The target is a BMC domain-containing protein from Acetomicrobium.

Target sequence: MALQWELIIAPSVSCKRIIKNRIRRGISSKEDQELLDSVKWGAVLILQGMVAQTIAAVDIATDIASVEAFEVMGNCPQHMPAVAIVGAVAEVERALEALKGGGKLQ

Starting nanobody sequence: ELQLVESGGGLVQAGGSLTVSCAASGFTLSDNTMHWSRQAPGKERELVATILAGGYTGYADTVKGRFTISRDNAKNTLYLQMNSLKPEDTAMYYCAREEAGPTGNLYWGQGTQVTVSG

Predicted starting complex, target first:
């Protein structure tokens, strides 16, 4: 089953704040906090769908491109996980194209 | 050899319009993430607009709704259409090619000056 996705290029300050706040709710380690604070926010690819497909998409994206992946915490009662793939614009595009080519995205 | 040559800058009245161009050579522009950035005197260079190889675009908040990035693949040329220009848009405008890598390193052109008066 294909994932829902949104691509955000040059995200606004408010957009980044909302996404980062949701990511921080799921971070339990100092290392992950430092990673979130240091990663380049050139673009953000938001993915959402079934747990297995979402996790597999993260693995593909982080293998093919120099990006970081973070779970975006929410209050959705359907437990449809969301992740943010974050990085330099060209790297996020590489991740997006790999996911499209693998049939992972709607 | 890679080259990015900007042109089309000039003096324009506030509220006016201007298009700047960036001729690329040594690579296929449409296969690359390309940016327009600008630098006003005494300020840091700031991102203005981006176009991805796949054609997706993004804009800085300060220019959304006023500026449009586009390309002509046959001419291997990047464009920035600037409408409703304000004095604070006065800057040297640079096109850039984003190289692969986590830092988003940029290869820059030489720039074209845009001056908005009034």
């Amino acid at each position: 089953m294909a994932l829902q996705w949104e691509l955000i290029i040059a995200p606004s300050v408010s957009c980044k704040r909302i996404i980062k706040n949701r990511i921080r709710r799921g971070i339990s380690s100092k290392e992950d906090q430092e990673l979130l604070d240091s990663v380049k926010w050139g673009a953000v690819l938001i993915l959402q769908g079934m747990v297995a497909q979402t996790i597999a998409a993260v693995d593909i994206a982080t293998d093919i491109a120099s990006v970081e992946a973070f779970e975006v915490m929410g209050n959705c009662p359907q437990h449809m996980p969301a992740v943010a793939i974050v990085g330099a614009v060209a790297e996020v595009e590489r991740a997006l194209e790999a996911l499209k080519g693998g049939g992972k995205l709607q | 050899e890679l080259q990015l040559v900007e042109s089309g800058g000039g003096l324009v009245q506030a509220g006016g319009s201007l298009t700047v161009s960036c001729a690329a050579s040594g690579f296929t522009l449409s296969d690359n993430t390309m940016h327009w950035s600008r630098q006003a005197p005494g300020k840091e260079r700031e991102l203005v607009a981006t176009i991805l190889a796949g054609g997706y675009t993004g804009y800085a908040d300060t220019v959304k709704g006023r500026f449009t990035i586009s390309r002509d693949n046959a001419k291997n040329t990047l464009y920035l259409q600037m409408n409703s220009l304000k004095p604070e848009d006065t800057a040297m405008y640079y096109c850039a090619r984003e190289e692969a890598g986590p830092t988003g390193n940029l290869y820059w052109g030489q720039g074209t000056q845009v001056t908005v008066s009034g």

All structures here are computed rather than measured, so every effect on binding is a prediction.

## Trial 1: Asn105

Does changing the nanobody's asparagine 105 to alanine make it a better binder?

Result: Yes, it is predicted to bind better, and it becomes the template, the best design so far and the base for further changes. Neither residue makes steady contact with the target from this CDR3 position, so contacts do not explain the gain.

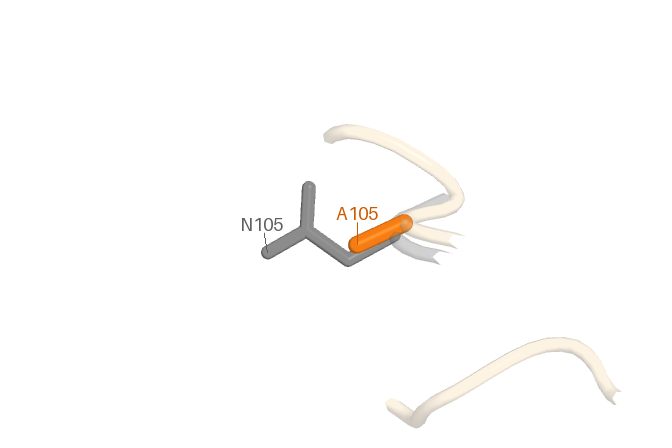
Asparagine 105 to alanine, with the old side chain gray and the new one orange; target residues, blue in close-ups, are too distant to appear. Throughout, dashed lines are the polar contacts of just the one model drawn; the text follows the consensus of the predictions, so the two can differ.

## Trial 2: Thr103

Suppose the budget covers only improved binders. Does threonine 103 to serine qualify?

Result: It doesn't; predicted binding is flat, and the template stays. In CDR3, Thr103 only grazes the target's Lys40 and Ala88. Serine makes a backbone hydrogen bond to that lysine, with no evident benefit.

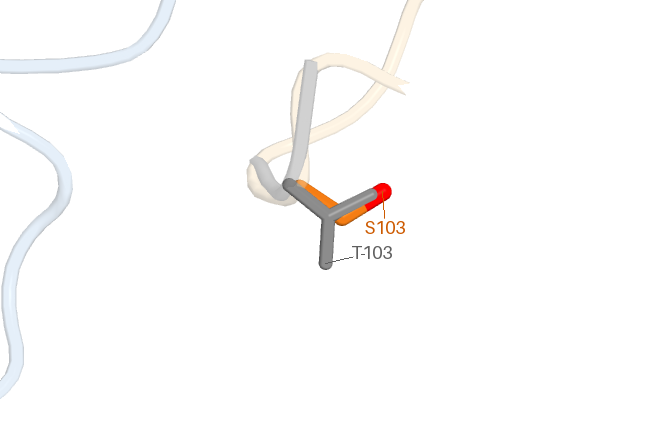
Threonine 103 to serine, with no target residue near enough to draw.

## Trial 3: Pro102

Does proline 102 to glutamate give a poorer binder than the template?

Result: Yes, predicted binding is far weaker. Pro102 in CDR3 rests against the target's Ser66, while the variant cannot be placed reliably. The new negative charge may be repelled by the target's nearby Glu91.

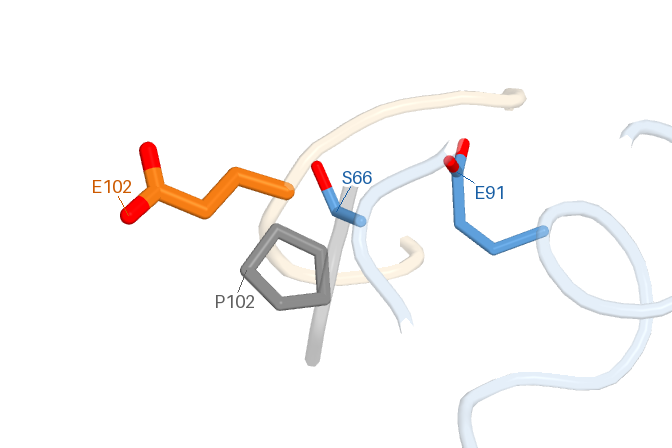
Proline 102 to glutamate, beside target Ser66 and Glu91.

## Trial 4: Gly104

If we change glycine 104 to tryptophan, do we lose affinity?

Result: Yes, predicted affinity falls sharply. Gly104 in CDR3 brushes the target's Ala88, and with tryptophan no dependable binding arrangement emerges. The large ring may not fit, or the loop may need glycine's flexibility.

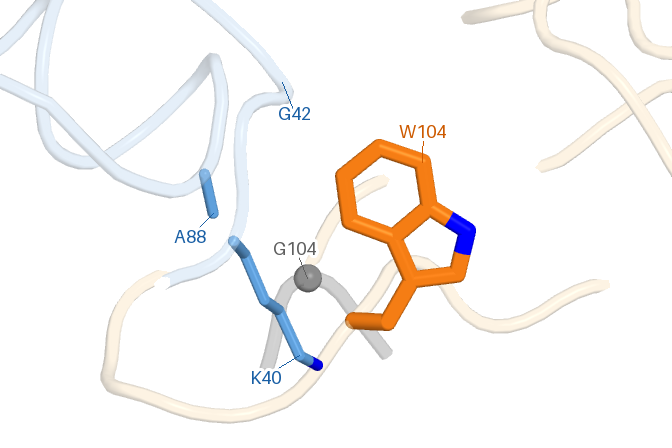
Glycine 104 to tryptophan, with target Lys40, Gly42 and Ala88.

## Trial 5: Gly101

Is the glycine 101 to aspartate version a better binder than the template?

Result: No, it is predicted to be a far poorer one. Gly101 in CDR3 hydrogen-bonds through its backbone to the target's Glu91, whereas the variant's placement is uncertain. Aspartate probably crowds this close approach and brings like charges together.

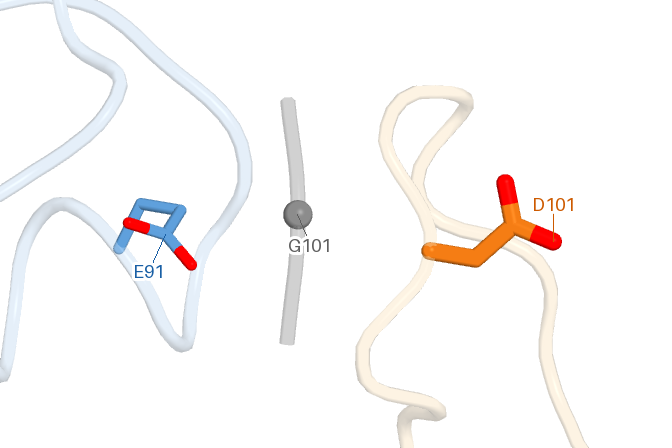
Glycine 101 to aspartate, laid onto the template's pose near target Glu91.

## Trial 6: Gly101

If only gains are worth funding, does glycine 101 to histidine qualify?

Result: It doesn't; computed binding drops steeply. No reliable complex replaces the one in which glycine bonds to the target's Glu91. Histidine is not acidic, so charge repulsion alone seems unlikely to explain this position's sensitivity.

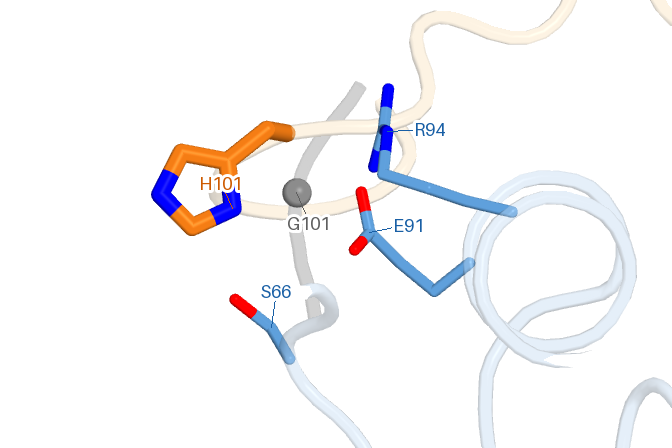
Glycine 101 to histidine, laid onto the template's pose near target Ser66, Glu91 and Arg94.

## Trial 7: Gly58

A colleague asks whether glycine 58 to glutamate weakens binding. Does it?

Result: Yes, by a wide predicted margin. Gly58 in CDR2 lightly touches the target's Ile9, and the variant has no well-defined position on the target. A long, charged side chain plausibly sits badly beside that hydrophobic strand surface.

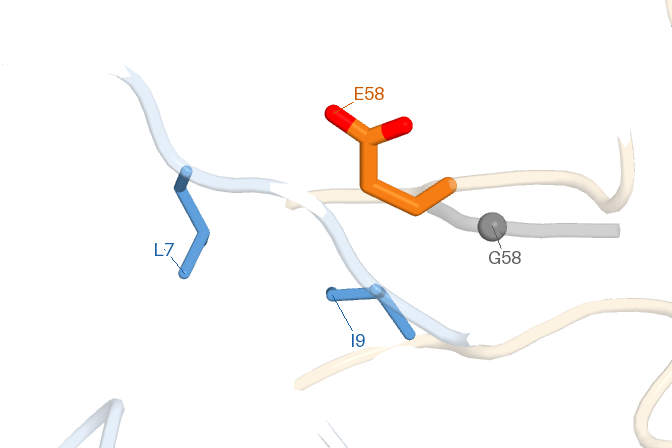
Glycine 58 to glutamate, beside target Leu7 and Ile9.

## Trial 8: Leu52

Do we lose affinity by changing leucine 52 to histidine?

Result: Yes, modelled affinity falls a long way. Leu52 in CDR2 nestles against the target's Ile9, Val89 and Glu93, while the variant's contacts cannot be assigned with confidence. A flat, polar ring is probably a poor match for this largely nonpolar patch.

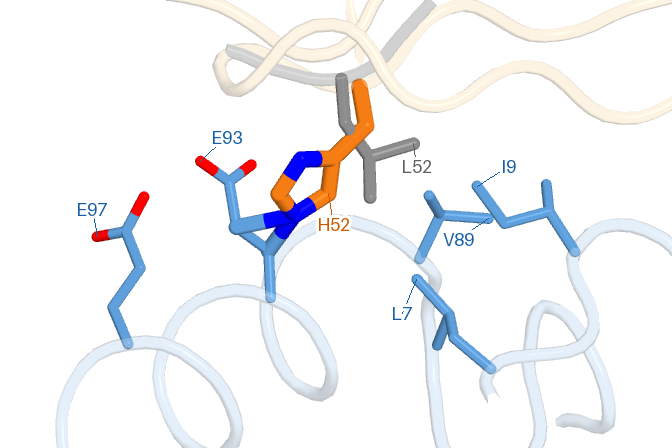
Leucine 52 to histidine, among target Leu7, Ile9, Val89, Glu93 and Glu97.

## Trial 9: Glu98

Does glutamate 98 to arginine improve on the template?

Result: No, it is expected to bind much more poorly. Glu98 in CDR3 lies against the target's Val89 and Ala90 and hydrogen-bonds to their backbone. The variant gives no trustworthy complex, perhaps because arginine is longer and cannot accept hydrogen bonds as a carboxylate does.

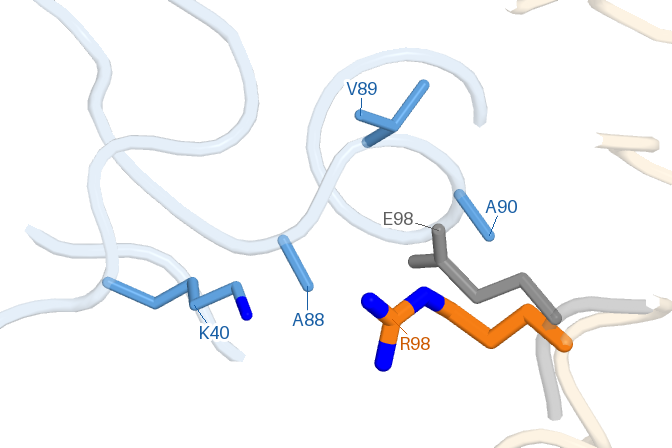
Glutamate 98 to arginine, laid onto the template's pose near target Lys40, Ala88, Val89 and Ala90.

## Trial 10: Tyr56

Does tyrosine 56 to asparagine earn a place in a budget reserved for improvements?

Result: It doesn't; predicted binding goes far down. Tyr56 in CDR2 covers the target's Trp5, Leu7 and Leu96 and hydrogen-bonds to its Lys100. Asparagine keeps only the Leu7 contact, apparently lacking the ring's breadth and reach.

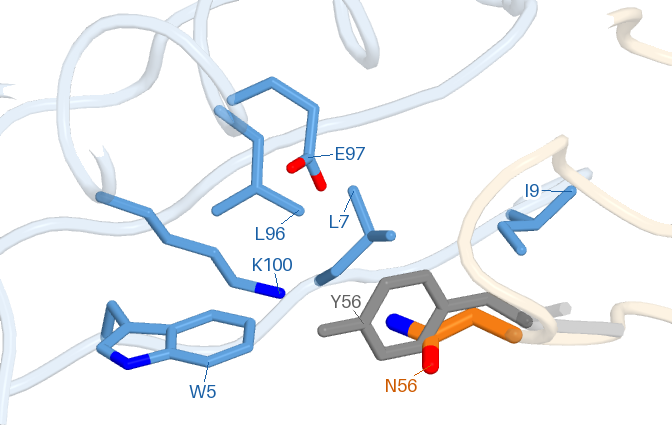
Tyrosine 56 to asparagine, with target residues including Trp5, Leu7, Leu96 and Lys100.

## Trial 11: Gly101

Does the glycine 101 to alanine variant bind more poorly than the template?

Result: Yes, far more poorly in the prediction. Even a methyl group leaves the complex uncertain. Together with aspartate and histidine, this suggests that the backbone bond to the target's Glu91 needs glycine's small size or unusual backbone angles.

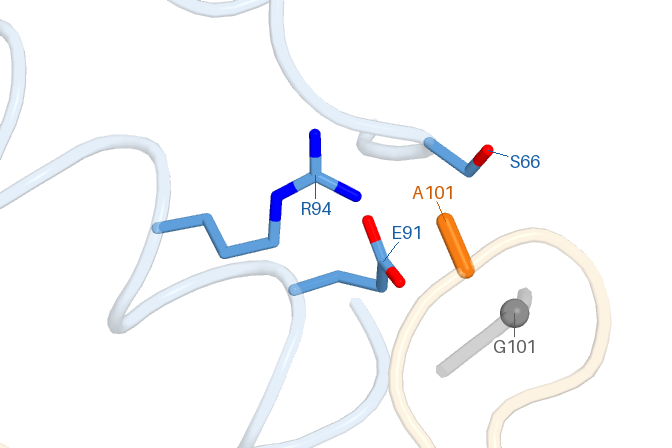
Glycine 101 to alanine, near target Ser66, Glu91 and Arg94.

## Trial 12: Ala100

If we change alanine 100 to leucine, do we lose affinity?

Result: No, we are predicted to gain it, and this variant becomes the template. Ala100 in CDR3 only skims the target's Glu91 and Arg94, whereas leucine settles against its Ala90. The longer side chain likely buries more nonpolar surface on that helix.

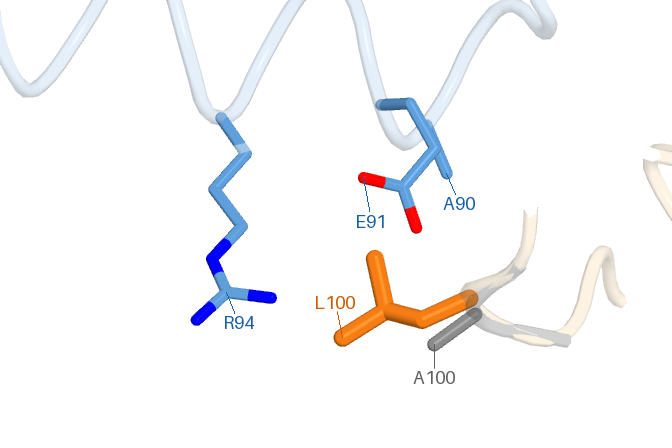
Alanine 100 to leucine, with target Ala90, Glu91 and Arg94.

## Trial 13: Pro102

Is the proline 102 to arginine version a better binder?

Result: No, the two are predicted to be on par, so proline stays. Arginine keeps the contact with the target's Ser66 and adds a salt bridge to its Glu68, without net benefit. Proline thus seems dispensable, and glutamate's earlier loss may reflect charge, although the template has since changed.

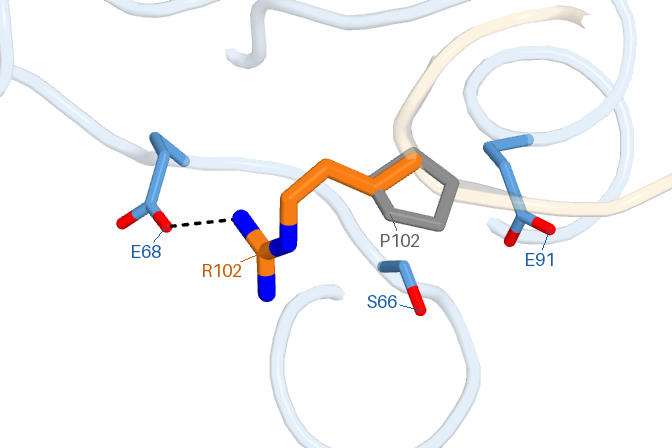
Proline 102 to arginine, with target Ser66, Glu68 and Glu91.

## Trial 14: Gly54

With funds only for stronger binders, does glycine 54 to lysine qualify?

Result: It doesn't; computed binding is level, and glycine stays. Lysine preserves this CDR2 position's backbone hydrogen bond to the target's Glu93 and also leans on its Glu97. The cost of restraining a flexible side chain may offset the added contact.

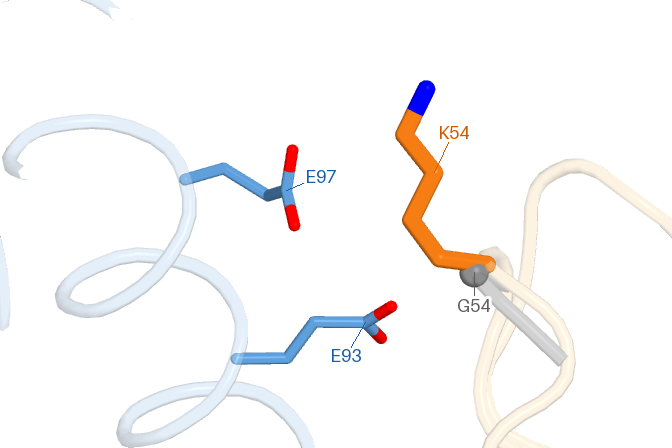
Glycine 54 to lysine, beside target Glu93 and Glu97.

## Trial 15: Thr33

A colleague wonders whether threonine 33 to asparagine weakens binding. Does it?

Result: Yes, the predicted loss is large. Thr33 in CDR1 sits against the target's Val89 and Ala90 and hydrogen-bonds to its Glu93, while the variant finds no convincing fit. Asparagine can also form hydrogen bonds, so its different shape and greater polarity are the likelier problems.

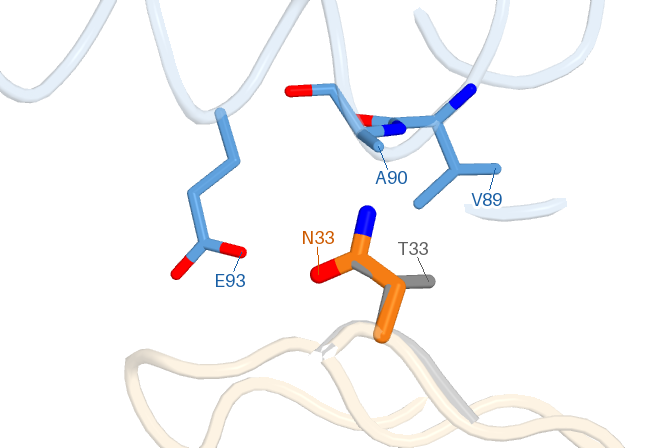
Threonine 33 to asparagine, laid onto the template's pose near target Val89, Ala90 and Glu93.

## Trial 16: Thr33

Does changing threonine 33 to valine cost us affinity?

Result: No, predicted affinity rises, and valine enters the template. It keeps the contacts with the target's Val89 and Ala90 but gives up the hydrogen bond to its Glu93. Valine has threonine's branched shape with a methyl in place of the hydroxyl, suggesting that compact nonpolar packing matters more here than that bond.

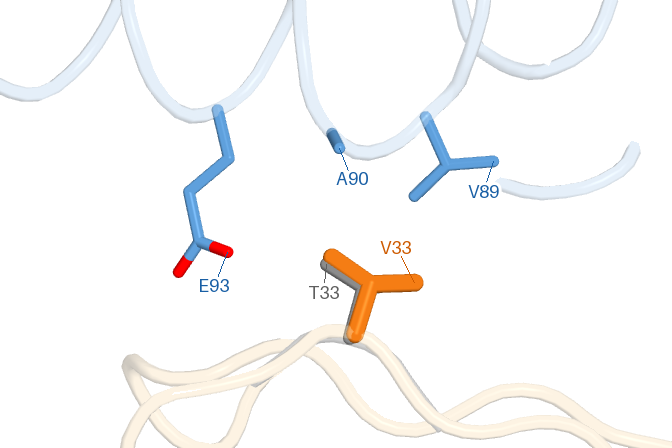
Threonine 33 to valine, with target Val89, Ala90 and Glu93.

## Trial 17: Glu98

Does glutamate 98 to aspartate make a better binder than the template?

Result: No, a far poorer one is predicted. Aspartate still touches the target's Ala90 but loses the Val89 contact and the hydrogen bonds to their backbone. It has the same charge and is one carbon shorter, so reach appears to matter as well as chemistry.

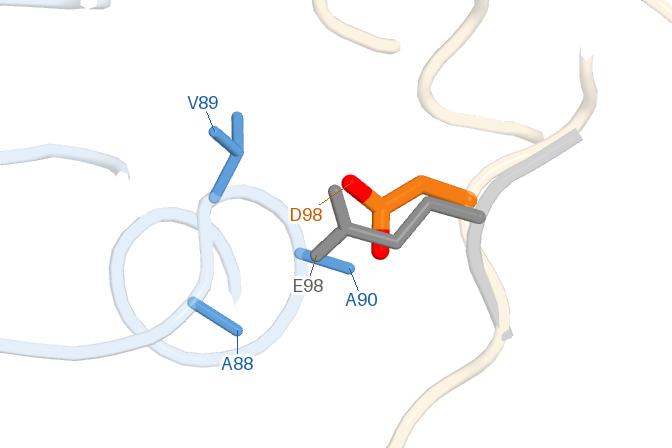
Glutamate 98 to aspartate, beside target Ala88, Val89 and Ala90.

## Trial 18: Thr103

If we pay only for improvements, does threonine 103 to isoleucine make the cut?

Result: It doesn't; expected binding is about the same, and threonine stays. Faint contacts with the target's Lys40 and Ala88 give way to a backbone hydrogen bond to that lysine. As with serine, the side chain seems to matter little.

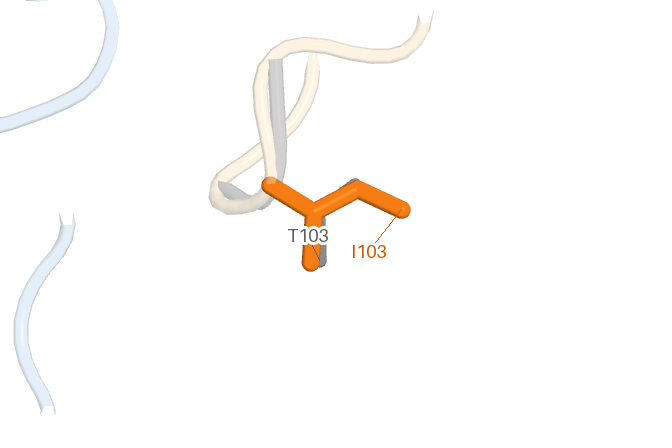
Threonine 103 to isoleucine, with no target residue close enough to show.

## Trial 19: Leu52

On the template that now carries Val33 and Leu100, does leucine 52 to histidine weaken binding?

Result: Yes, the predicted loss is again large. Histidine still meets the target's Ile9 and Glu93 but trades its Val89 for Leu7, while the binder's Thr50 picks up the Val89 contact. The binder's Gly54 loses its backbone bond to target Glu93, and the binder's Tyr56 loses its contact with target Leu96 and its bond to target Lys100. A poor fit at one position appears to unsettle much of CDR2.

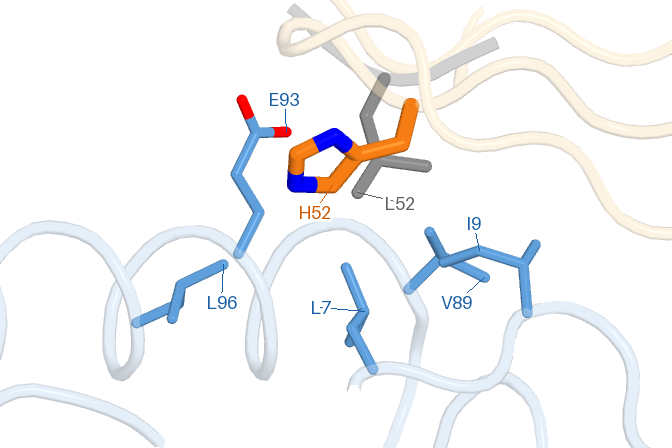
Leucine 52 to histidine, among target Leu7, Ile9, Val89, Glu93 and Leu96.

## What this target wants

The best design carries asparagine 105 to alanine, alanine 100 to leucine and threonine 33 to valine, and is predicted to bind far better than the start.

Final sequence: ELQLVESGGGLVQAGGSLTVSCAASGFTLSDNVMHWSRQAPGKERELVATILAGGYTGYADTVKGRFTISRDNAKNTLYLQMNSLKPEDTAMYYCAREELGPTGALYWGQGTQVTVSG

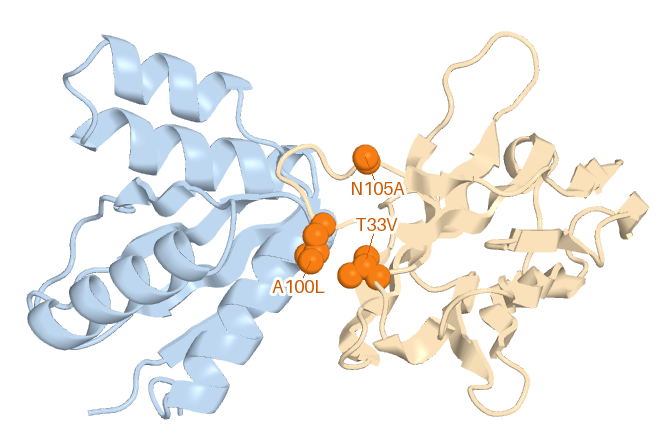
The whole final complex, with the target pale blue, the binder pale orange and the side chains that differ from the start as orange spheres.

The predictions favor nonpolar packing around the target's Val89 and Ala90. The binder supplies it with a compact valine at 33, a leucine at 100 and a leucine at 52, which also reaches the target's Ile9. They favor tyrosine at binder position 56, spanning the target's Trp5, Leu7 and Leu96 and bonding to its Lys100. The binder's His35 and Thr50 also touch the target but are untested.

The favored polar contacts rely heavily on backbone. The binder's Glu98 has the length to reach the backbone of target Val89 and Ala90. The binder's own backbone bonds to target Glu91 through Gly101, and to target Glu93 through Ala53 and Gly54.

In the binder, the predictions argue against adding a side chain at 101, and against tryptophan at 104, glutamate at 58 or 102, asparagine at 33 or 56, histidine at 52, and arginine or aspartate at 98. They tolerate lysine at 54, arginine at 102, and serine or isoleucine at 103, but the added contacts bring no predicted gain.